Client: The target is cytochrome c556 from Roseovarius, with this sequence: MTPIARPTLMASLCLALATAALAHSGVRNHAVMMRMEAMLSSKKAIERLVAMVKGQSAFDAAAADTAQQALMAHMKATPDLFRDPQSDPKSEALPLIWDTWADFERKSNSAYLAVTALDTLSLEGLRGTLLRVGNTCLDCHQTYRKEKH

The starting minibinder is: MEEFQKLLDELRENPTREGYRKARKFLEDAQERARRSGNDDDEILFELAFDNLEYFAKINFGE

Backbone model:
Amino acid sequence: MTPIARPTLMASLCLALATAALAHSGVRNHAVMMRMEAMLSSKKAIERLVAMVKGQSAFDAAAADTAQQALMAHMKATPDLFRDPQSDPKSEALPLIWDTWADFERKSNSAYLAVTALDTLSLEGLRGTLLRVGNTCLDCHQTYRKEKH
Amino acid sequence: MEEFQKLLDELRENPTREGYRKARKFLEDAQERARRSGNDDDEILFELAFDNLEYFAKINFGE
Repeated sequence: MTPIARPTLMASLCLALATAALAHSGVRNHAVMMRMEAMLSSKKAIERLVAMVKGQSAFDAAAADTAQQALMAHMKATPDLFRDPQSDPKSEALPLIWDTWADFERKSNSAYLAVTALDTLSLEGLRGTLLRVGNTCLDCHQTYRKEKH
Repeated sequence: MEEFQKLLDELRENPTREGYRKARKFLEDAQERARRSGNDDDEILFELAFDNLEYFAKINFGE
């Protein structure tokens, strides 16, 4: 009797899915995991934009637009991602978010508006509009992100 | 950083050396607080803010 090739393919697919699951195994709370993933994606998008402005990479309007779209999606989703007071030992979010929710939501909306105002059509436009995005990120982080050692 | 943005808006409307020093000091103090907190991820955002402010000063005060 010859072994069935399907069990081998199924095992390989399950291993790939298990690998993806293990990448998130340090975070037990699903809502917190989604928040951390959104912030990581936002950080990467910001880093790409800053690299262009600083001349560390060539300006690429299509890449800048892609980064802006990612930031818009994440900033627009932020109030919903944080609305329910969920926590995890690995979360950097302060409980103050839910004590002063109106302020958190206002800061999140300011970040979204700043991102929509990014000018990704030219290097000069990007340079002239990126700082306000950065300032809104810092404003939220200084109020709502816990200190690290 | 809303305060810093307000200082920048005022400075752009009326460029003065005093306004620049006030904005720069605010940024230096904010960066120091972030560094003491251990939040290294914010450093790139402070670099952007400092670069922008120094460019402003070069254009308006230091030809």

Consultant: All structures and outcomes here are computed predictions, with no experiment behind them.

Client: The first step swaps D to A at position 42. Binder D42 rests against target L138, hydrogen-bonds to H141 and forms a salt bridge with R145. Evaluate the swap: better binder, worse binder, or equivalent?

Consultant: A far worse binder, by prediction. No reliable bound arrangement emerges. Alanine has neither the charge nor the reach of aspartate, so those polar links probably anchor the interface. The starting design remains the parent sequence.

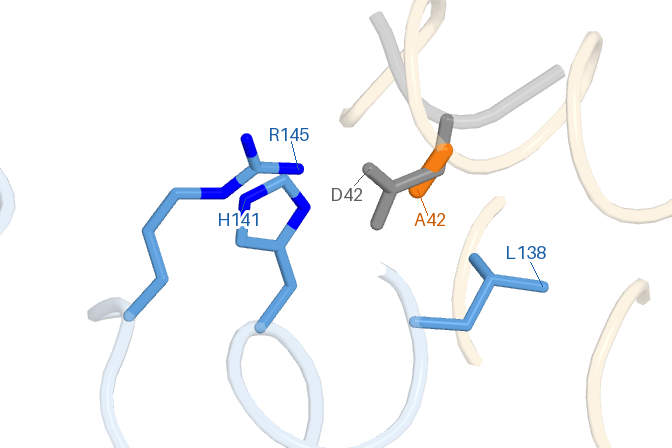
D to A at position 42, overlaid on the parent's pose, with the old side chain gray, the new one orange and target L138, H141 and R145 blue. Each close-up shows one of several predicted models, with close polar atoms joined by dashes; some don't hold up in repeat predictions, and the text doesn't count them.

Client: Next come F to I at position 46 and A to V at position 49. Binder F46 leans on target L138, while A49 only grazes target L131 and N135. Would this variant bind better or worse than the parent sequence?

Consultant: Far worse, the prediction says, with no dependable placement on the target. Losing the aromatic ring, crowding position 49 or putting beta-branched residues in a helix could each be responsible.

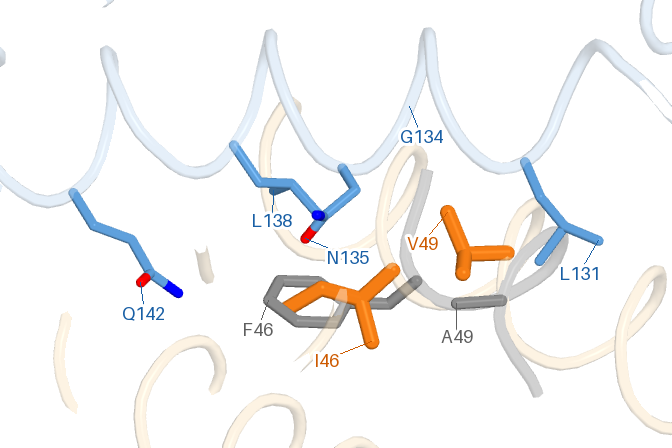
F to I at position 46 and A to V at position 49, with target L131, G134, N135, L138 and Q142.

Client: Take M to R at position 1 with A to I at position 49. Binder M1 lies against target N135, L138, D139 and Q142, its backbone hydrogen-bonding to D139, and A49 has those same light contacts. Is this variant worse at binding?

Consultant: Yes, it is predicted to be much worse, and its position on the target is uncertain. Both variants that enlarge A49 fare badly, which suggests little room there, but neither isolates that swap.

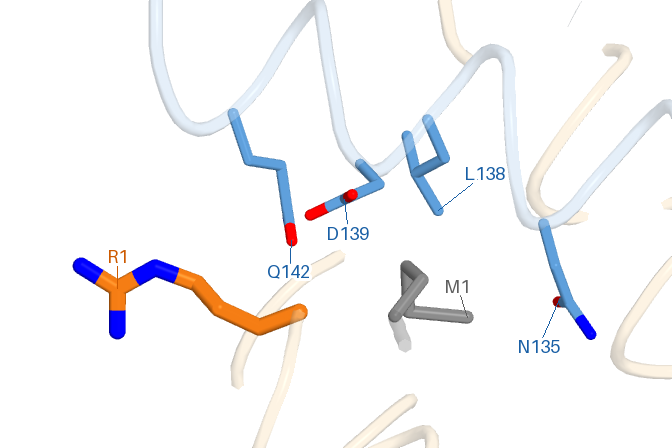
M to R at position 1, with target N135, L138, D139 and Q142.

Client: Now M to W at position 1 and L to V at position 48. Binder M1 covers the patch just described, and L48 touches target L130 and L131. Does this leave binding unchanged?

Consultant: Yes, predicted binding is essentially unchanged, so the parent sequence stays. W1 covers the same patch and hydrogen-bonds to target Q142, as does the backbone of binder A30. V48 meets target V50 and L130. Both sites seem to accept another hydrophobic residue.

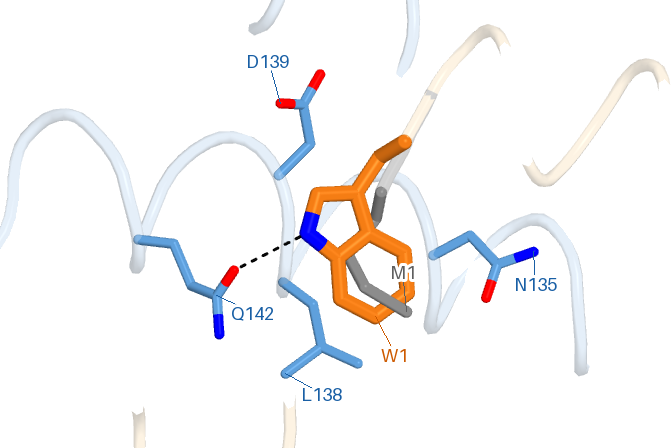
M to W at position 1, with target N135, L138, D139 and Q142.

Client: Evaluate E to L at position 2 with I to V at position 44. Binder E2 sits near the like-charged target D139, and I44 contacts target E47 and V50. Better, worse, or equivalent?

Consultant: Equivalent, as modelled, and neither swap is kept. L2 just brushes target D139, and V44 retains both partners. Binder M1 loses its hold on target D139, and binder F4 leaves target N135, perhaps offsetting any relief from repulsion.

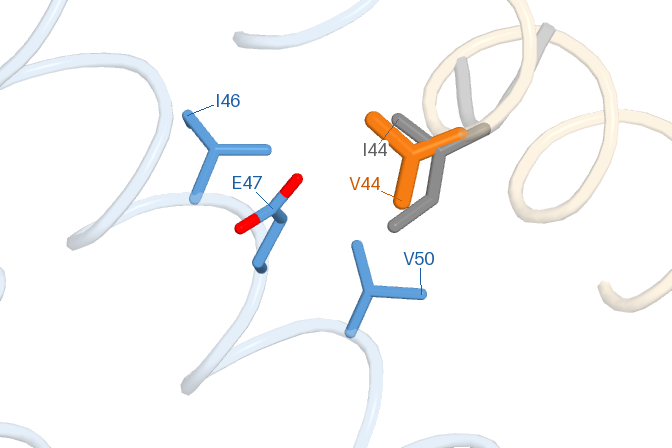
I to V at position 44, with target I46, E47 and V50.

Client: Consider S to A at position 37, in the binder's second helix. S37 touches target E147 and shares a backbone-to-backbone hydrogen bond with K148. Would it bind better or worse?

Consultant: Neither; the prediction is about the same, and the parent sequence stands. A37 preserves both interactions, so the serine hydroxyl looks dispensable. Target R145 gains a salt bridge to binder D41 and loses contact with binder N39.

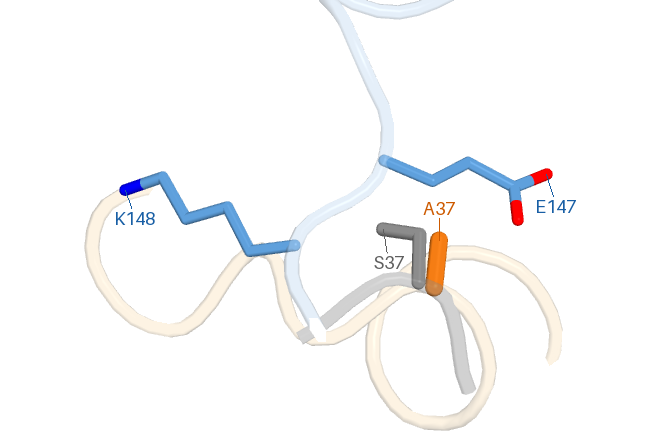
S to A at position 37, with target E147 and K148.

Client: This step pairs D to N at position 9 with L to R at position 48. Binder D9 forms a salt bridge with target R132, and L48 sits against target L130 and L131. Is the variant worse?

Consultant: Yes, predicted binding is far worse, with no convincing complex. Forcing a charged arginine against two leucines is a plausible cause, though removing the charge at position 9 may contribute.

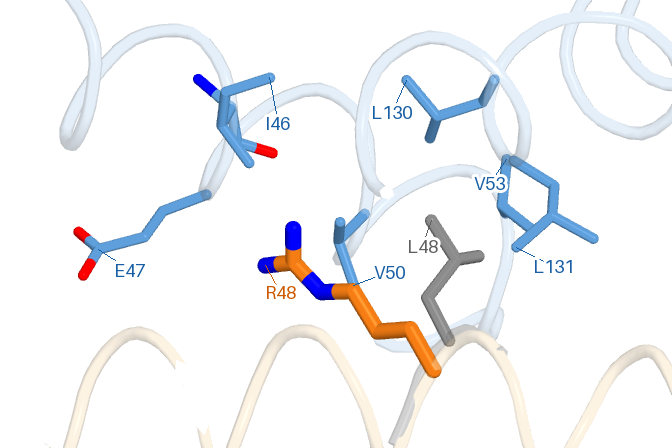
L to R at position 48, overlaid on the parent's pose, with target I46, E47, V50, V53, L130 and L131.

Client: What about I to L at position 44 and N to I at position 52? In the binder's third helix, I44 meets target E47 and V50, and N52 meets target L131. Is binding unchanged?

Consultant: Yes, roughly unchanged in the prediction, so neither is adopted. Both new residues keep the old partners. Binder Y55 reaches target R127 while binder L48 slips off target L131, which may amount to an even trade.

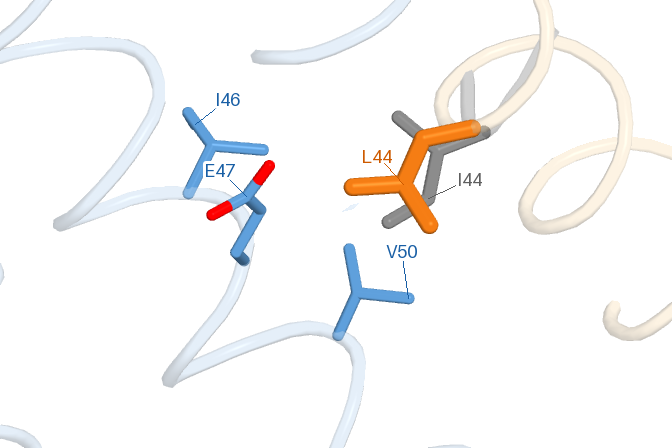
I to L at position 44, with target I46, E47 and V50.

Client: Evaluate N to Q at position 52 alone, where the asparagine touches target L131: better, worse, or equivalent?

Consultant: Predicted to be equivalent, so N52 stays. Q52 still touches target L131, suggesting room for a longer side chain. Binder L48 and D51 settle against target V50 and K54 respectively, while binder D9 loses its salt bridge to target R132.

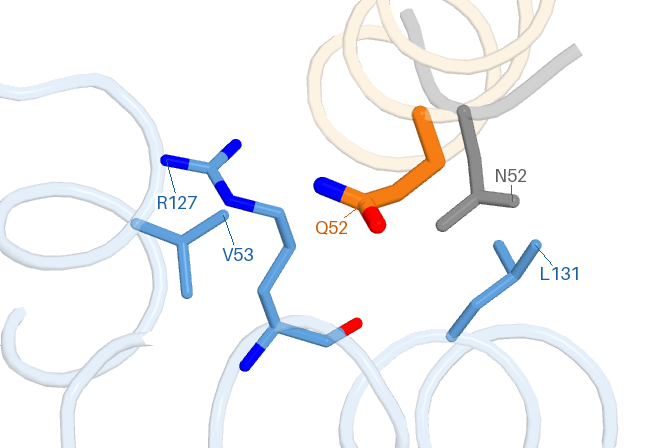
N to Q at position 52, with target V53, R127 and L131.

Client: Next are N to Y at position 39 and I to T at position 44. Binder N39, in a loop, touches target R145, and I44 contacts target E47 and V50. Would this bind better or worse?

Consultant: Neither; computed binding is about level, and the parent sequence holds. Y39 spreads over target E92, R145, K146 and K148 and hydrogen-bonds to the K146 backbone, but T44 keeps only target V50. Binder D41 trades salt bridges with target K43 and K148 for one with R145. Gains and losses may cancel.

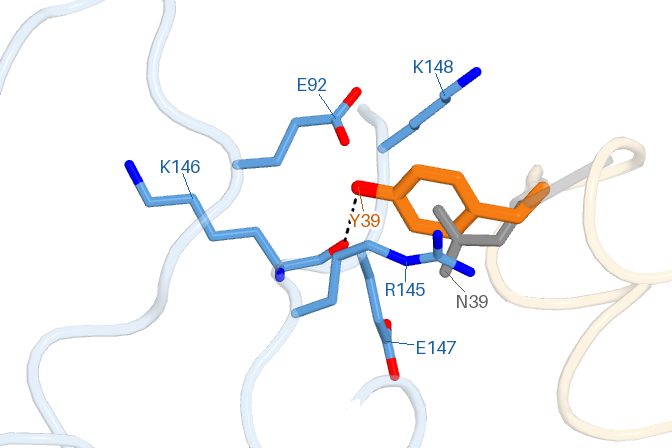
N to Y at position 39, with target E92, R145, K146, E147 and K148.

Client: Now N to W at position 39 alone, replacing the same asparagine beside target R145. Is this variant worse at binding?

Consultant: No, it is predicted to be better, and it becomes the parent sequence. W39 lies across target H141, Q142, R145, K146 and E147 and hydrogen-bonds to the K146 backbone. Binder D41 again switches to target R145. The broad indole ring probably helps by covering the surface where the target's helix runs into a loop.

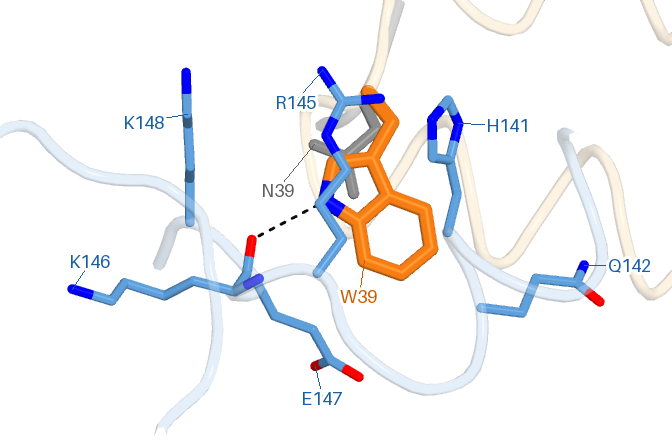
N to W at position 39, with target H141, Q142, R145, K146, E147 and K148.

Client: On that parent, take R to N at position 33 and D to E at position 41. Binder R33 hydrogen-bonds to the backbone of target Q142 and pairs with E147. Binder D41 touches target K43 and pairs with R145. Does this leave binding unchanged?

Consultant: No, predicted binding goes down, so both are dropped. N33 makes no lasting contact. E41 forms salt bridges with target R145 and K148 but approaches the negative E92. Either the lost arginine links or that repulsion could explain the decline.

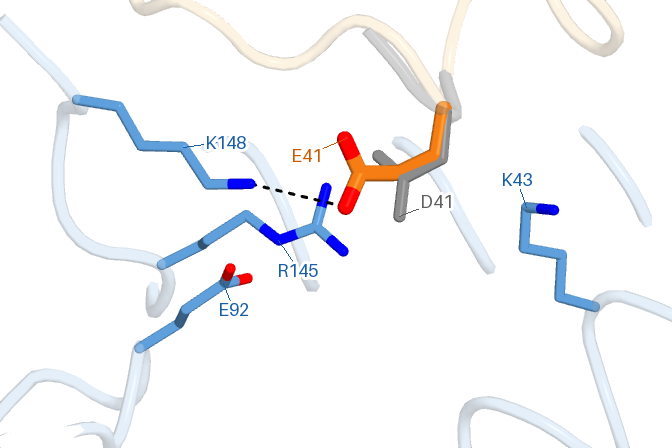
D to E at position 41, with target K43, E92, R145 and K148.

Client: Evaluate D to K at position 29 with S to A at position 37. Binder D29 has no stable target contact, and S37 touches target E147 and bonds through its backbone to K148. Better, worse, or equivalent?

Consultant: A better binder, as computed, and both swaps join the parent sequence. K29 has no stable partner either, and A37 keeps the serine's contacts, so neither site explains the gain. Elsewhere, binder E2 gains a salt bridge to target K107 and a backbone hydrogen bond to D139, while binder M1 leaves target Q142. The alanine was neutral earlier, which hints at the charge reversal, but that was in a different parent.

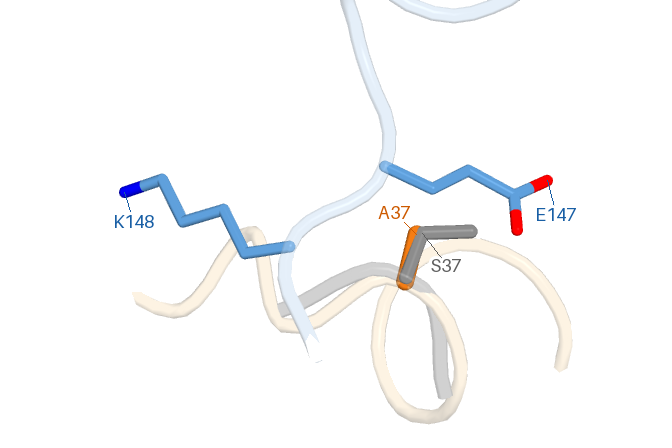
S to A at position 37, with target E147 and K148.

Client: Then E to M at position 2 and L to V at position 8. Binder E2 forms salt bridges with target R106 and K107 and bonds through its backbone to the like-charged D139. Binder L8 touches target L131. Would this bind better or worse?

Consultant: Better than the parent sequence, by prediction, and both carry forward. M2 lies against target N135, T136 and D139. V8 keeps target L131, which binder F4 now reaches as binder L48 shifts to target V50. The binder's M1 backbone bonds to target Q142, while its R33 loses that partner. Replacing a charge near D139 with nonpolar contact may help, but the earlier variant with leucine there gained nothing, and neither swap is isolated.

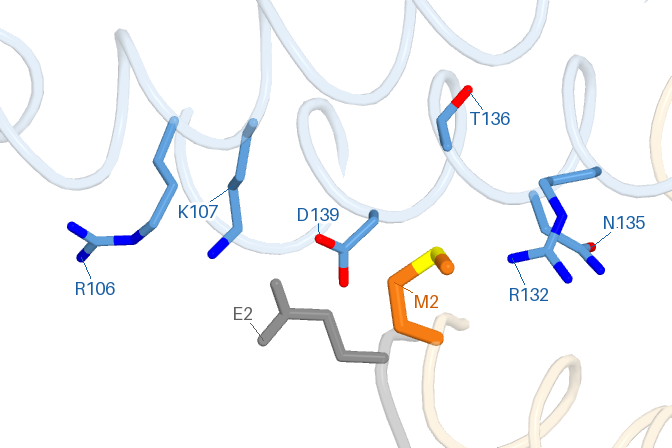
E to M at position 2, with target R106, K107, R132, N135, T136 and D139.

Client: Consider N to H at position 52. Binder N52 now hydrogen-bonds to the backbone of target R127 and touches L131. Is the variant worse?

Consultant: No, it is modelled as equivalent, and is not kept. H52 retains target L131 without the hydrogen bond, so that bond seems to matter little. Binder I44 also loses touch with target E47.

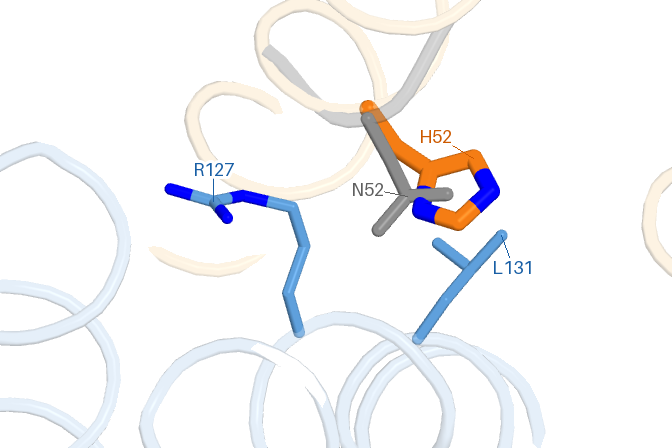
N to H at position 52, with target R127 and L131.

Client: Take L to M at position 7 and E to D at position 54. Neither original binder residue consistently touches the target. Does this leave binding unchanged?

Consultant: Yes, expected binding is about the same, and the parent sequence stays. Neither replacement engages the target, though binder I44 again leaves target E47. Conservative swaps outside the interface plausibly have little to act on.

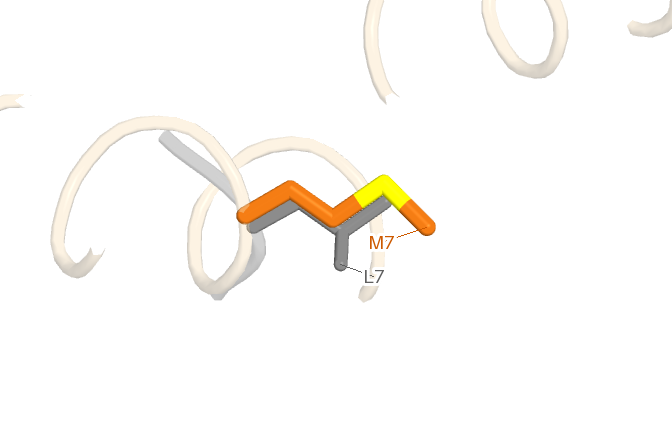
L to M at position 7, with no target residue near enough to draw.

Client: Which design is best overall?

Consultant: The one carrying M2, V8, K29, A37 and W39. It is predicted to bind far better than the start, with a confidently modelled interface. Its sequence is: MMEFQKLVDELRENPTREGYRKARKFLEKAQERARRAGWDDDEILFELAFDNLEYFAKINFGE

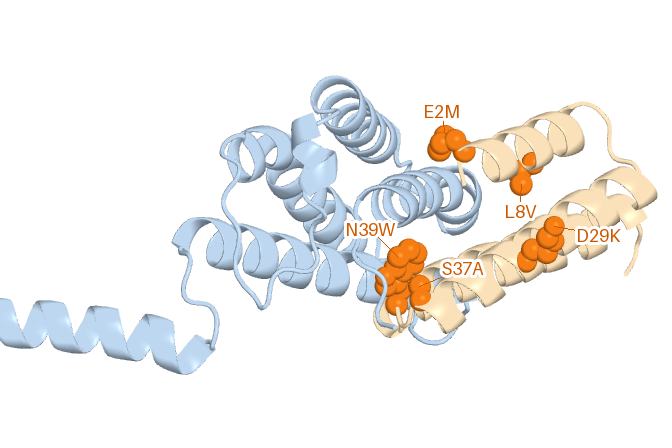
The whole final complex, with the target pale blue, the binder pale orange and side chains that differ from the start as orange spheres.

Client: What does this target want from a binder?

Consultant: The predictions favor aspartate at binder position 42, facing target H141 and R145, and tryptophan at 39, covering the stretch from H141 to E147. Single swaps support both.

They also favor nonpolar side chains at binder positions 1, 2, 4, 8, 45, 46 and 48, along the target helix bearing L130, L131, N135 and L138, although that evidence comes from contacts and paired swaps. Around this core, binder D9, D41 and E47 pair with target R132, R145 and K54 respectively. Binder position 37 bonds through its backbone, so alanine suffices, and positions 44 and 52 tolerate several side chains.

The predictions argue against trimming D42 to alanine. Less certainly, since these swaps came in pairs, they disfavor enlarging A49, placing arginine at 1 or 48, giving up F46 or R33, and lengthening D41.